Designing a minibinder against a bacterial PH domain protein from Kurthia

An exposed β-strand offers a binder backbone hydrogen bonds, but water already satisfies those groups, as it does the charged and polar side chains around them. That is the problem at this site on a bacterial PH domain protein from Kurthia: a binder must replace the water it displaces while fitting the strand and the helices and loops beside it.

Target sequence: MDIYAQEALYKTLLPHEKIEYSLNGLHADEKMNRLFKCSTLVAATTEHIYLCMTDDESYQIRSISYEQIEAIYQRNRVLSGREIIILTKNKRYSISHIEEANLHHFMQFVQSAWKKKSAYRLFQEQESEETGA

Starting minibinder, 72 residues: MSDKEIVRLARELEKKFPDKIESVEVKVNKKYGFLEVWLNTKDGNISIPAGRKSPKEIEKQKKELEKEFGKN

Folding the sequences together gives this model.
Amino acid sequence: MDIYAQEALYKTLLPHEKIEYSLNGLHADEKMNRLFKCSTLVAATTEHIYLCMTDDESYQIRSISYEQIEAIYQRNRVLSGREIIILTKNKRYSISHIEEANLHHFMQFVQSAWKKKSAYRLFQEQESEETGA
Amino acid sequence: MSDKEIVRLARELEKKFPDKIESVEVKVNKKYGFLEVWLNTKDGNISIPAGRKSPKEIEKQKKELEKEFGKN
């Protein structure tokens, strides 16, 4: 990823966030034609997963809060290679052709961060229902 | 005042209204470096105007967006 894309990503991070793991792959949203995939850096912090997508005209950085994630998992496919699937309420993200050796550590980190945020969200929902004043 | 403040505004709104704002999206044009900020919601995407950069205008925009997302 070039220096301009890195600068845009750092402008998007919250002030306290640090990128703990990152990897590269190809992204194709379910709404997009599967023949159209773009180079994507996937960067993980303790609070978000960032997709930094690159096409001919722009860098597009999207934040995905762990609180929005309903499932995140790895799968291996012959044609798409190693792939990460992120399911949110409204979208399915597929990042394919991942060749980095650190994919295992990336997945351990994001799944751990996801479980922590899911637990906090459940506590907040319970407290909101129980709060009378 | 700057692109950084507009991105910060969007990220603050994302944290304050997680039930309504699913993600923040930042798009940077490769040729000119223009930055666009979007709030992606269940009902659609909302652009935060980038052409207004005075601190007073940013604060006014912040208050308008907080009021909009504060509605049920």

All structures here are modelled, and their effects on binding are computed rather than measured. At the start, the binder's first strand pairs with target Y59, I61 and S63, and its first helix lies against target T12 and L14. Each round adds mutations to the incumbent, the best design so far, and is judged against it. Mutations are always in the binder, and target residues are identified as such.

1. What happens with K15N in the first helix and P18Y in the following loop? Predicted binding is greatly reduced. In the incumbent, K15 only grazes target L14, while the P18 backbone hydrogen-bonds to target Q68. The variant cannot be placed reliably, so its contacts are unknown. Proline restricts backbone rotation and may hold this loop in shape, but the two mutations cannot be judged separately.

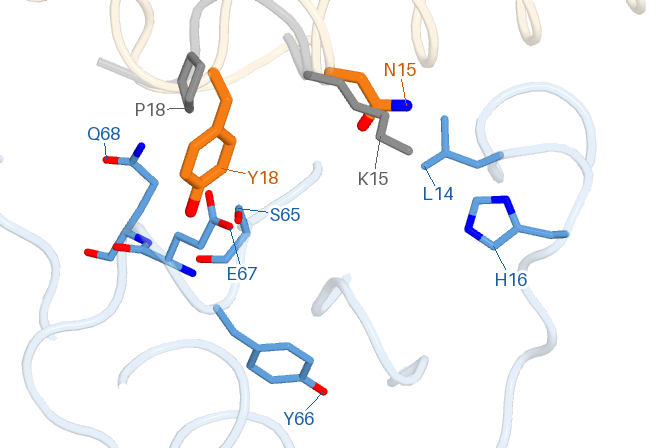
P18Y and K15N laid onto the incumbent's pose near target L14, E67 and Q68, with old side chains gray, new ones orange and target residues blue. Only one of the repeated predictions is pictured each time, with dashes for its possible hydrogen bonds; the text goes by what most predictions agree on, which may be fewer bonds.

2. How does the first strand respond to E25V and V26R? The pair is computed to be unfavorable. Beforehand, E25 forms a salt bridge with target R62, and V26 rests against target T12 while pairing with the backbone of target I61. No dependable pose emerges afterward. Plausible costs are the removal of an acid beside arginine and the crowding of a long cation into a valine's place.

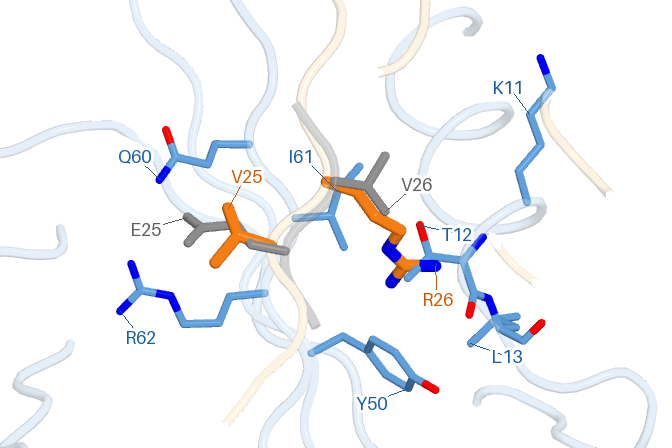
V26R and E25V laid onto the incumbent's pose, with target T12, I61 and R62.

3. What follows from K27I in the first strand, together with S47P, I48L and F69L further along the chain? Predicted binding is improved, and all four are carried forward. K27 lies against target S58, whereas I27 lies against target Q60. The other positions make no lasting target contact before or after. Branched isoleucine suits a β-strand, but the gain could also come from changes within the binder's fold.

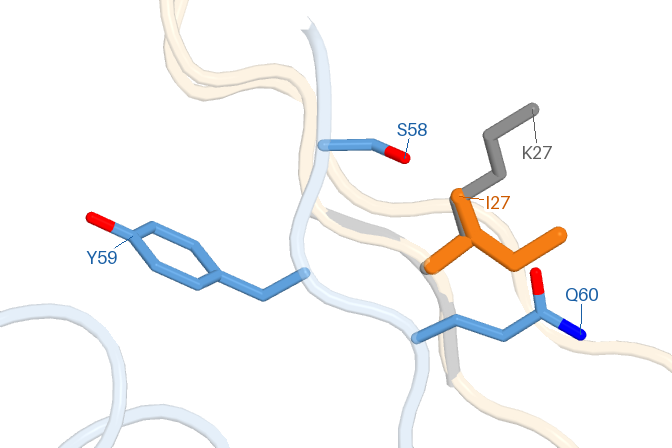
K27I beside target S58, Y59 and Q60.

4. How do E14T in the first helix and N29K in the first strand fare? They are computed to be favorable and join the incumbent. E14 hydrogen-bonds to target S63, while T14 merely brushes target Q68, and position 29 stays peripheral. Binder R11 now bonds to target S63 in place of target H48, D19 gains a salt bridge with target K89, and E22 leaves target N90. The benefit may lie in this rearrangement of neighbors.

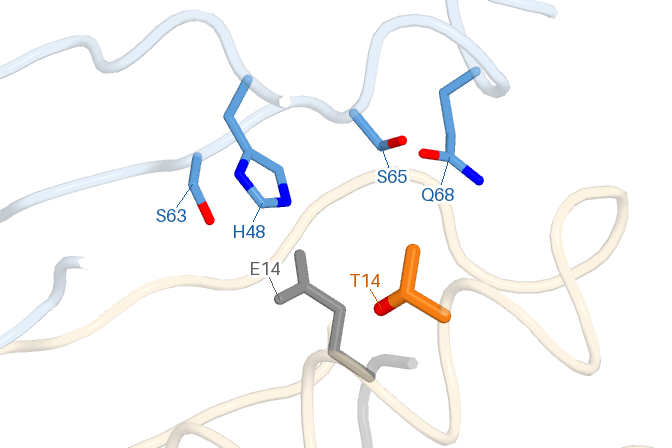
E14T with target H48, S63, S65 and Q68.

5. What is the effect of V7L in the first helix with E22I at the start of the first strand? Predicted binding is reduced. L7 meets target T12 more fully than valine does. I22 lies against target N90 and K91 and bonds through its backbone to target Q68, but gives up glutamate's hydrogen bonds to target T88 and Y93. Binder V24 also loses a bond to target S63. Added nonpolar contact seems a poor exchange for these polar links.

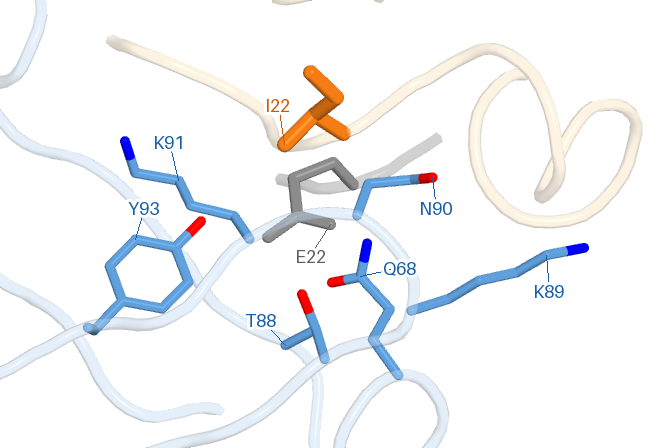
E22I among target Q68, T88, N90, K91 and Y93.

6. Where do R11P in the first helix and V26K in the first strand leave the design? The combination is computed to be unfavorable. P11 still touches target L14 but lacks arginine's hydrogen bonds to target T12, Y50 and S63. K26 keeps the strand pairing and adds a bond to the backbone of target T12, while binder D19 loses its salt bridge. Proline may distort the helix, and lysine may pay for shedding water.

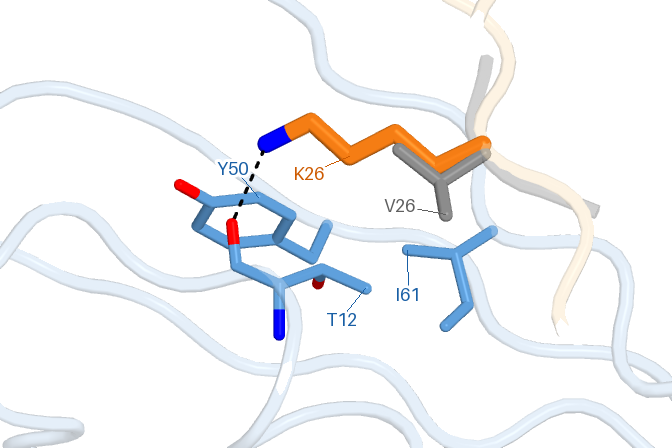
V26K beside target T12, Y50 and I61.

7. What comes of E22V, S23K and I27L in the first strand, plus N40Y in the second? Predicted binding is sharply reduced, and the variant has no trustworthy pose. Valine cannot reproduce the side-chain hydrogen bonds of E22 to target T88 and Y93, and lysine would put a positive charge where S23 meets target R62. Either could matter, though both are inferences from the incumbent, in which I27 and N40 only skim the target.

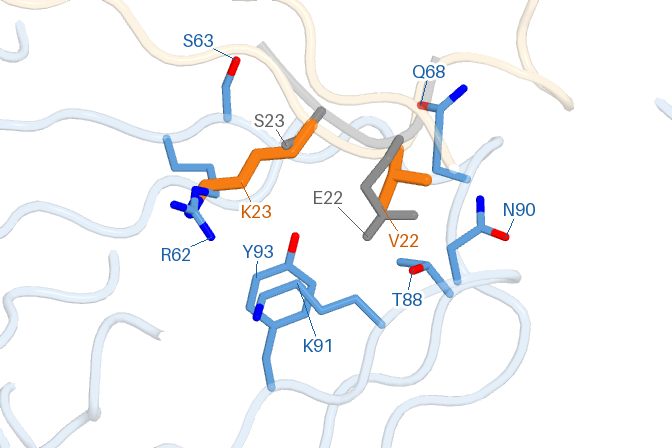
E22V and S23K laid onto the incumbent's pose, with target R62, T88 and Y93.

8. How does the design respond to W38Y in the second strand, G51S and K53Q in a loop, and P55D in the second helix? The set is computed to be favorable, giving a new incumbent. None of these positions holds a steady contact with the target before or after, so the contacts do not explain the gain. An effect on the binder's own fold is possible.

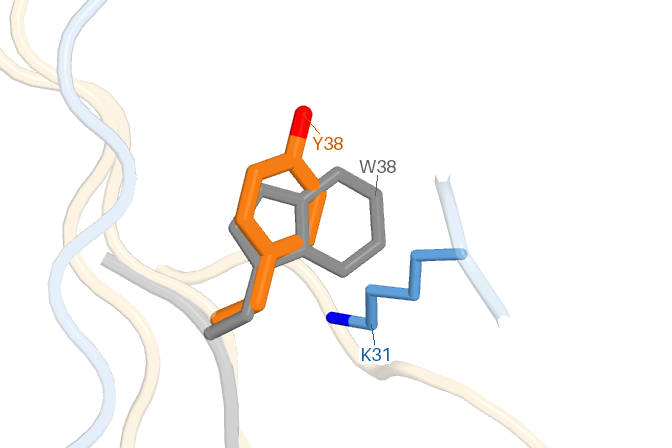
W38Y shown with target K31.

9. What do V7I in the first helix, S23D and I27V in the first strand, and N45D in the third do together? They reduce predicted binding. D23 turns simple contact with target R62 into a salt bridge, D45 forms another with target K31, I7 extends to target K11, and V27 meets target Q60. However, binder K4 loses its hydrogen bonds to the backbone of target Y10 and L13. Exposed salt bridges often yield little in water and may not cover that loss.

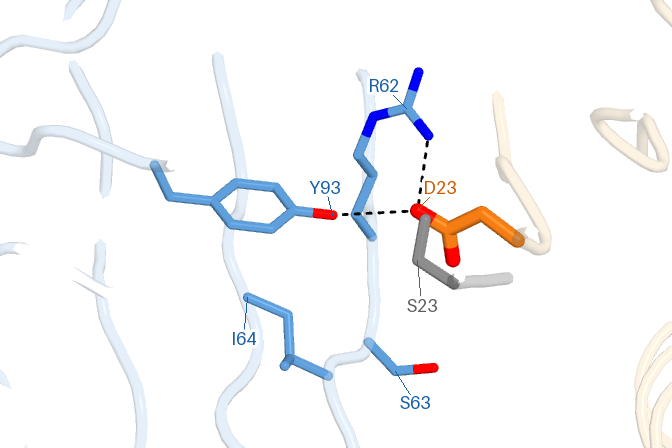
S23D with target R62, S63, I64 and Y93.

10. What about K4E in the first helix and K42H in a loop? This pair is computed to be unfavorable. H42 touches target N90 just as lysine does, but E4 loses the bonds to target Y10 and L13 and only grazes target K11. Lysine can donate hydrogen bonds to backbone carbonyls and glutamate cannot, which makes position 4 the likelier cause, although it is not tested alone.

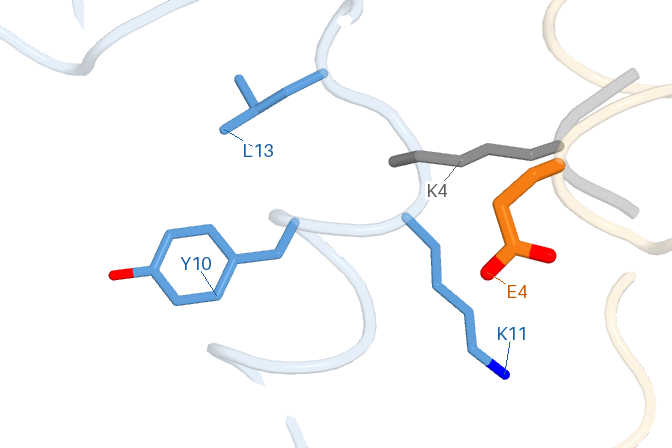
K4E near target Y10, K11 and L13.

11. How do R11E in the first helix and L35E in the second strand compare with the incumbent? Predicted binding is essentially unchanged, and the incumbent stays. E11 remains against target L14 and exchanges arginine's hydrogen bonds to target Y50 and S63 for one to target H48. Position 35 hardly reaches target K11 in either form. Tolerance of this reversal suggests that position 11 does not need a positive charge.

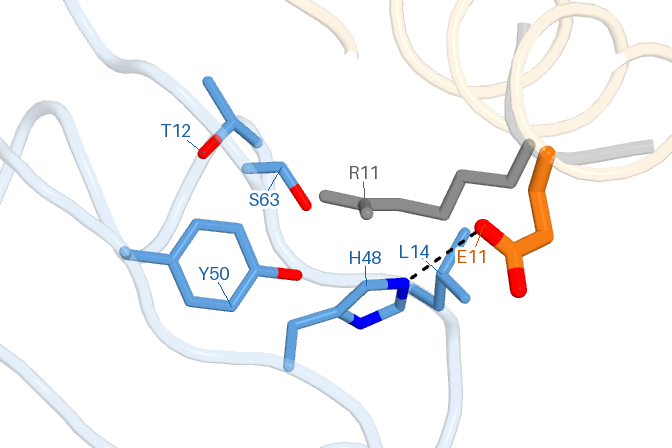
R11E among target L14, H48, Y50 and S63.

12. What results from R11T and K15Y in the first helix, D19E in the next loop and E25D in the first strand? The set is computed to be about neutral and is not kept. T11 retains contact with target L14 but loses the bonds to target Y50 and S63. Y15 gains a hydrogen bond to target E47, and E19 a salt bridge with target K89. The shorter D25 still pairs with target R62 but no longer with target K31. Gains and losses may cancel.

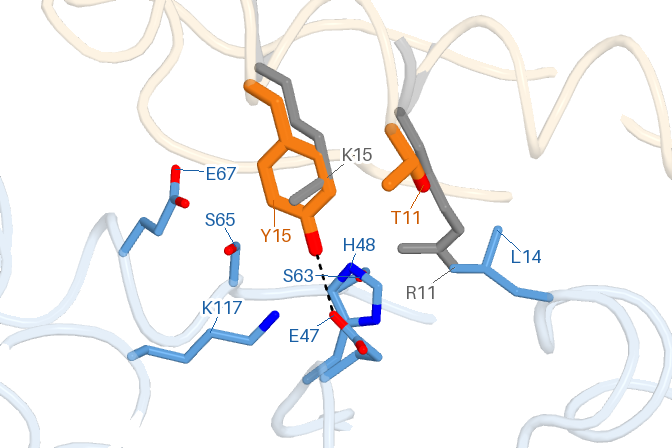
R11T and K15Y with target L14, E47, H48, S63 and E67.

13. How do the first-strand neighbors E22N and S23I fare? Predicted binding is greatly reduced. N22 bonds to target N90 and, through its backbone, to target Q68, but abandons target T88 and Y93. I23 lies against target R62 as serine does, while binder R11 loses its bond to target S63. As in round 5, position 22 shifts partners, suggesting that polarity without glutamate's reach and charge is insufficient. S23I may share the blame.

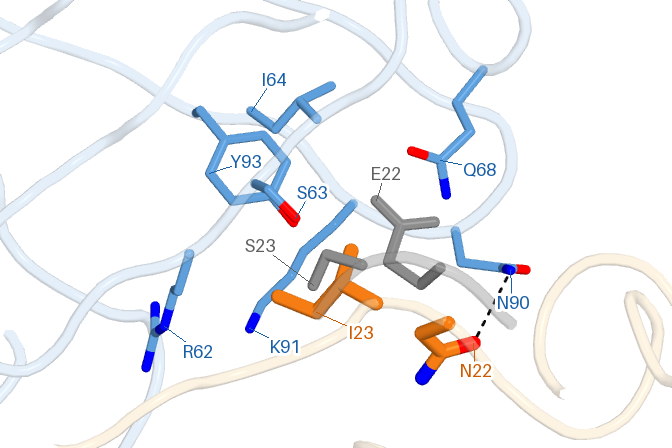
E22N and S23I with target R62, Q68, N90 and Y93.

14. What happens with R11Y in the first helix and N45K in the third strand? Predicted binding is improved, and both enter the incumbent. Y11 preserves arginine's contacts with target L14 and H48 and its hydrogen bonds to target Y50 and S63. It also presses against target S63 and bonds to the backbone of target T12. Where N45 brushes target K31, K45 sits near the like charge of target R62. Tyrosine's rigid ring and hydroxyl therefore seem the likelier source of the gain, though neither mutation is isolated.

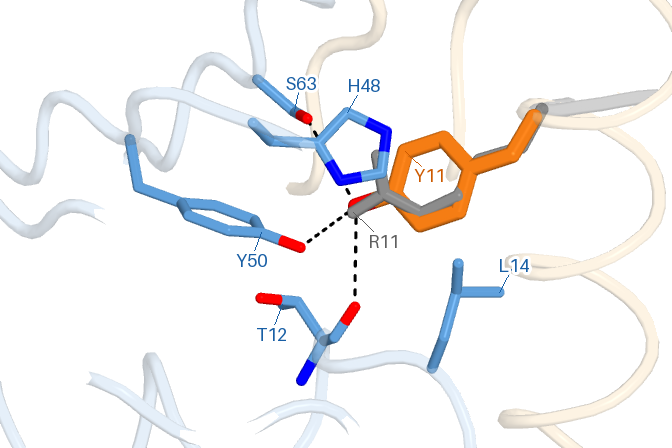
R11Y among target T12, L14, H48, Y50 and S63.

15. What is the effect of P18A and K30V, in the loops at either end of the first strand? They are computed to be unfavorable. A18 keeps the backbone bond to target Q68. K30 hydrogen-bonds to target T54 and the backbones of target D55 and E57, whereas V30 only rests against target Y59. Losing this attachment probably loosens the end of the strand, and alanine may also make the other loop more flexible.

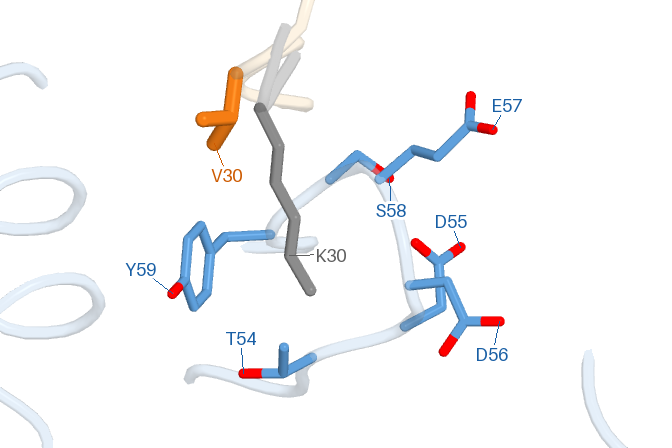
K30V beside target T54, D55, E57 and Y59.

16. Where does the loop mutation P18T lead when joined by E22S, V24S and K29R in the first strand? Predicted binding is reduced by a wide margin. The short S22 loses glutamate's hydrogen bonds to target T88, N90 and Y93, and T18 touches target Q68 without the former backbone bond. S24 maintains strand pairing, and R29 stays peripheral. Binder Y11 also loses its bonds to target Y50 and S63, so the disturbance appears to spread beyond the mutated sites.

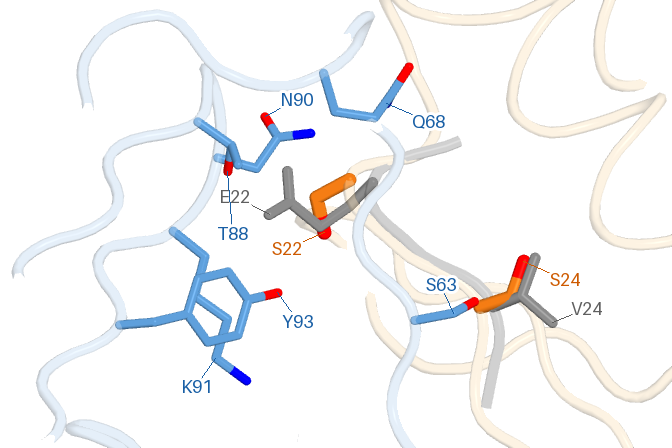
E22S and V24S with target S63, T88, N90 and Y93.

17. How does the design take D19W in a loop, E25T and I27H in the first strand, and N40R in the second? The combination is computed to be unfavorable. W19 loses the salt bridge with target K89 and finds no steady partner. T25 replaces the salt bridge to target R62 with a hydrogen bond, and R40 brings a positive charge against that same arginine. H27 still meets target Q60. A poorer charge match is a reasonable explanation.

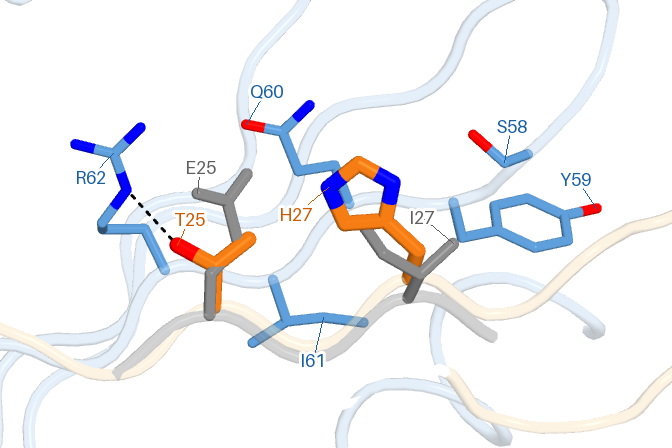
E25T and I27H along target S58, Q60 and R62.

18. What follows from V7A in the first helix and K30R in the loop after the first strand? Predicted binding is strongly reduced. A7 gives up most of valine's contact with target T12. R30 keeps the bonds to target D55 and E57 and adds others to target D56 and Y59, but loses target T54. Elsewhere, binder Y11 loses its bonds to target Y50 and S63, and binder I21 its bond to target Q68. Either mutation might shift how the binder sits.

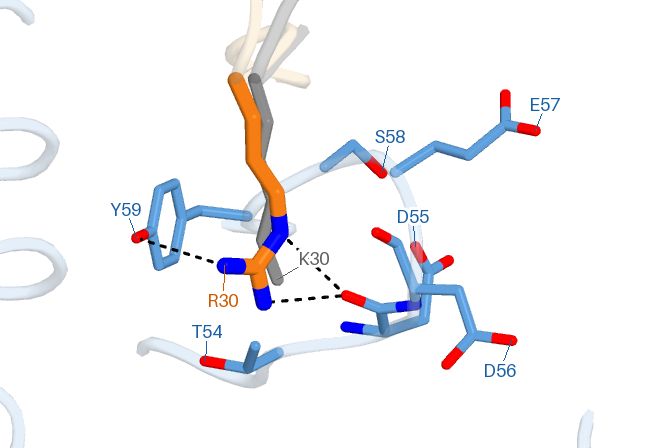
K30R beside target T54, D55, D56, E57 and Y59.

The best design is the incumbent from round 14, which also carries the mutations of rounds 3, 4 and 8. Its predicted binding is greatly improved over the start, and its interface is modelled with confidence.

Final sequence: MSDKEIVRLAYELTKKFPDKIESVEVIVKKKYGFLEVYLNTKDGKIPLPASRQSDKEIEKQKKELEKELGKN

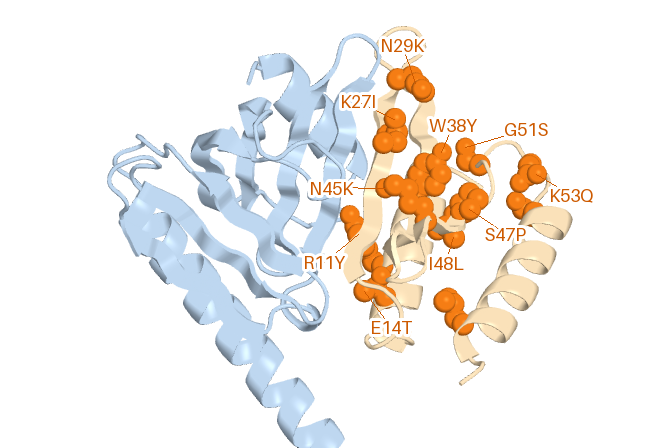
The whole final complex, with the target pale blue, the binder pale orange and side chains that differ from the start as orange spheres.

The predictions favor a binder strand whose V24, V26 and V28 pair with the backbone of target S63, I61 and Y59, with branched, nonpolar I27 against target Q60. Polar side chains secure both ends: glutamate at 22 reaches target T88, N90 and Y93, and lysine at 30 reaches target T54 and D55. Acids at 19 and 25 complement target K89 and R62, and proline is retained at 18. On the helix, the favored design has lysine at 4 to bond with the target backbone, valine at 7 against target T12, and tyrosine at the fairly tolerant position 11, combining packing with hydrogen bonds.

Because the mutations come in groups, each preference is an inference. With that caution, the predictions argue against replacing K4, V7, P18, E22, S23 or K30, putting a long cation at 26 or proline at 11, and removing the acids that face target K89 and R62. They favor preserving the hydrogen bonds at both ends of the strand over adding nonpolar contact at their expense.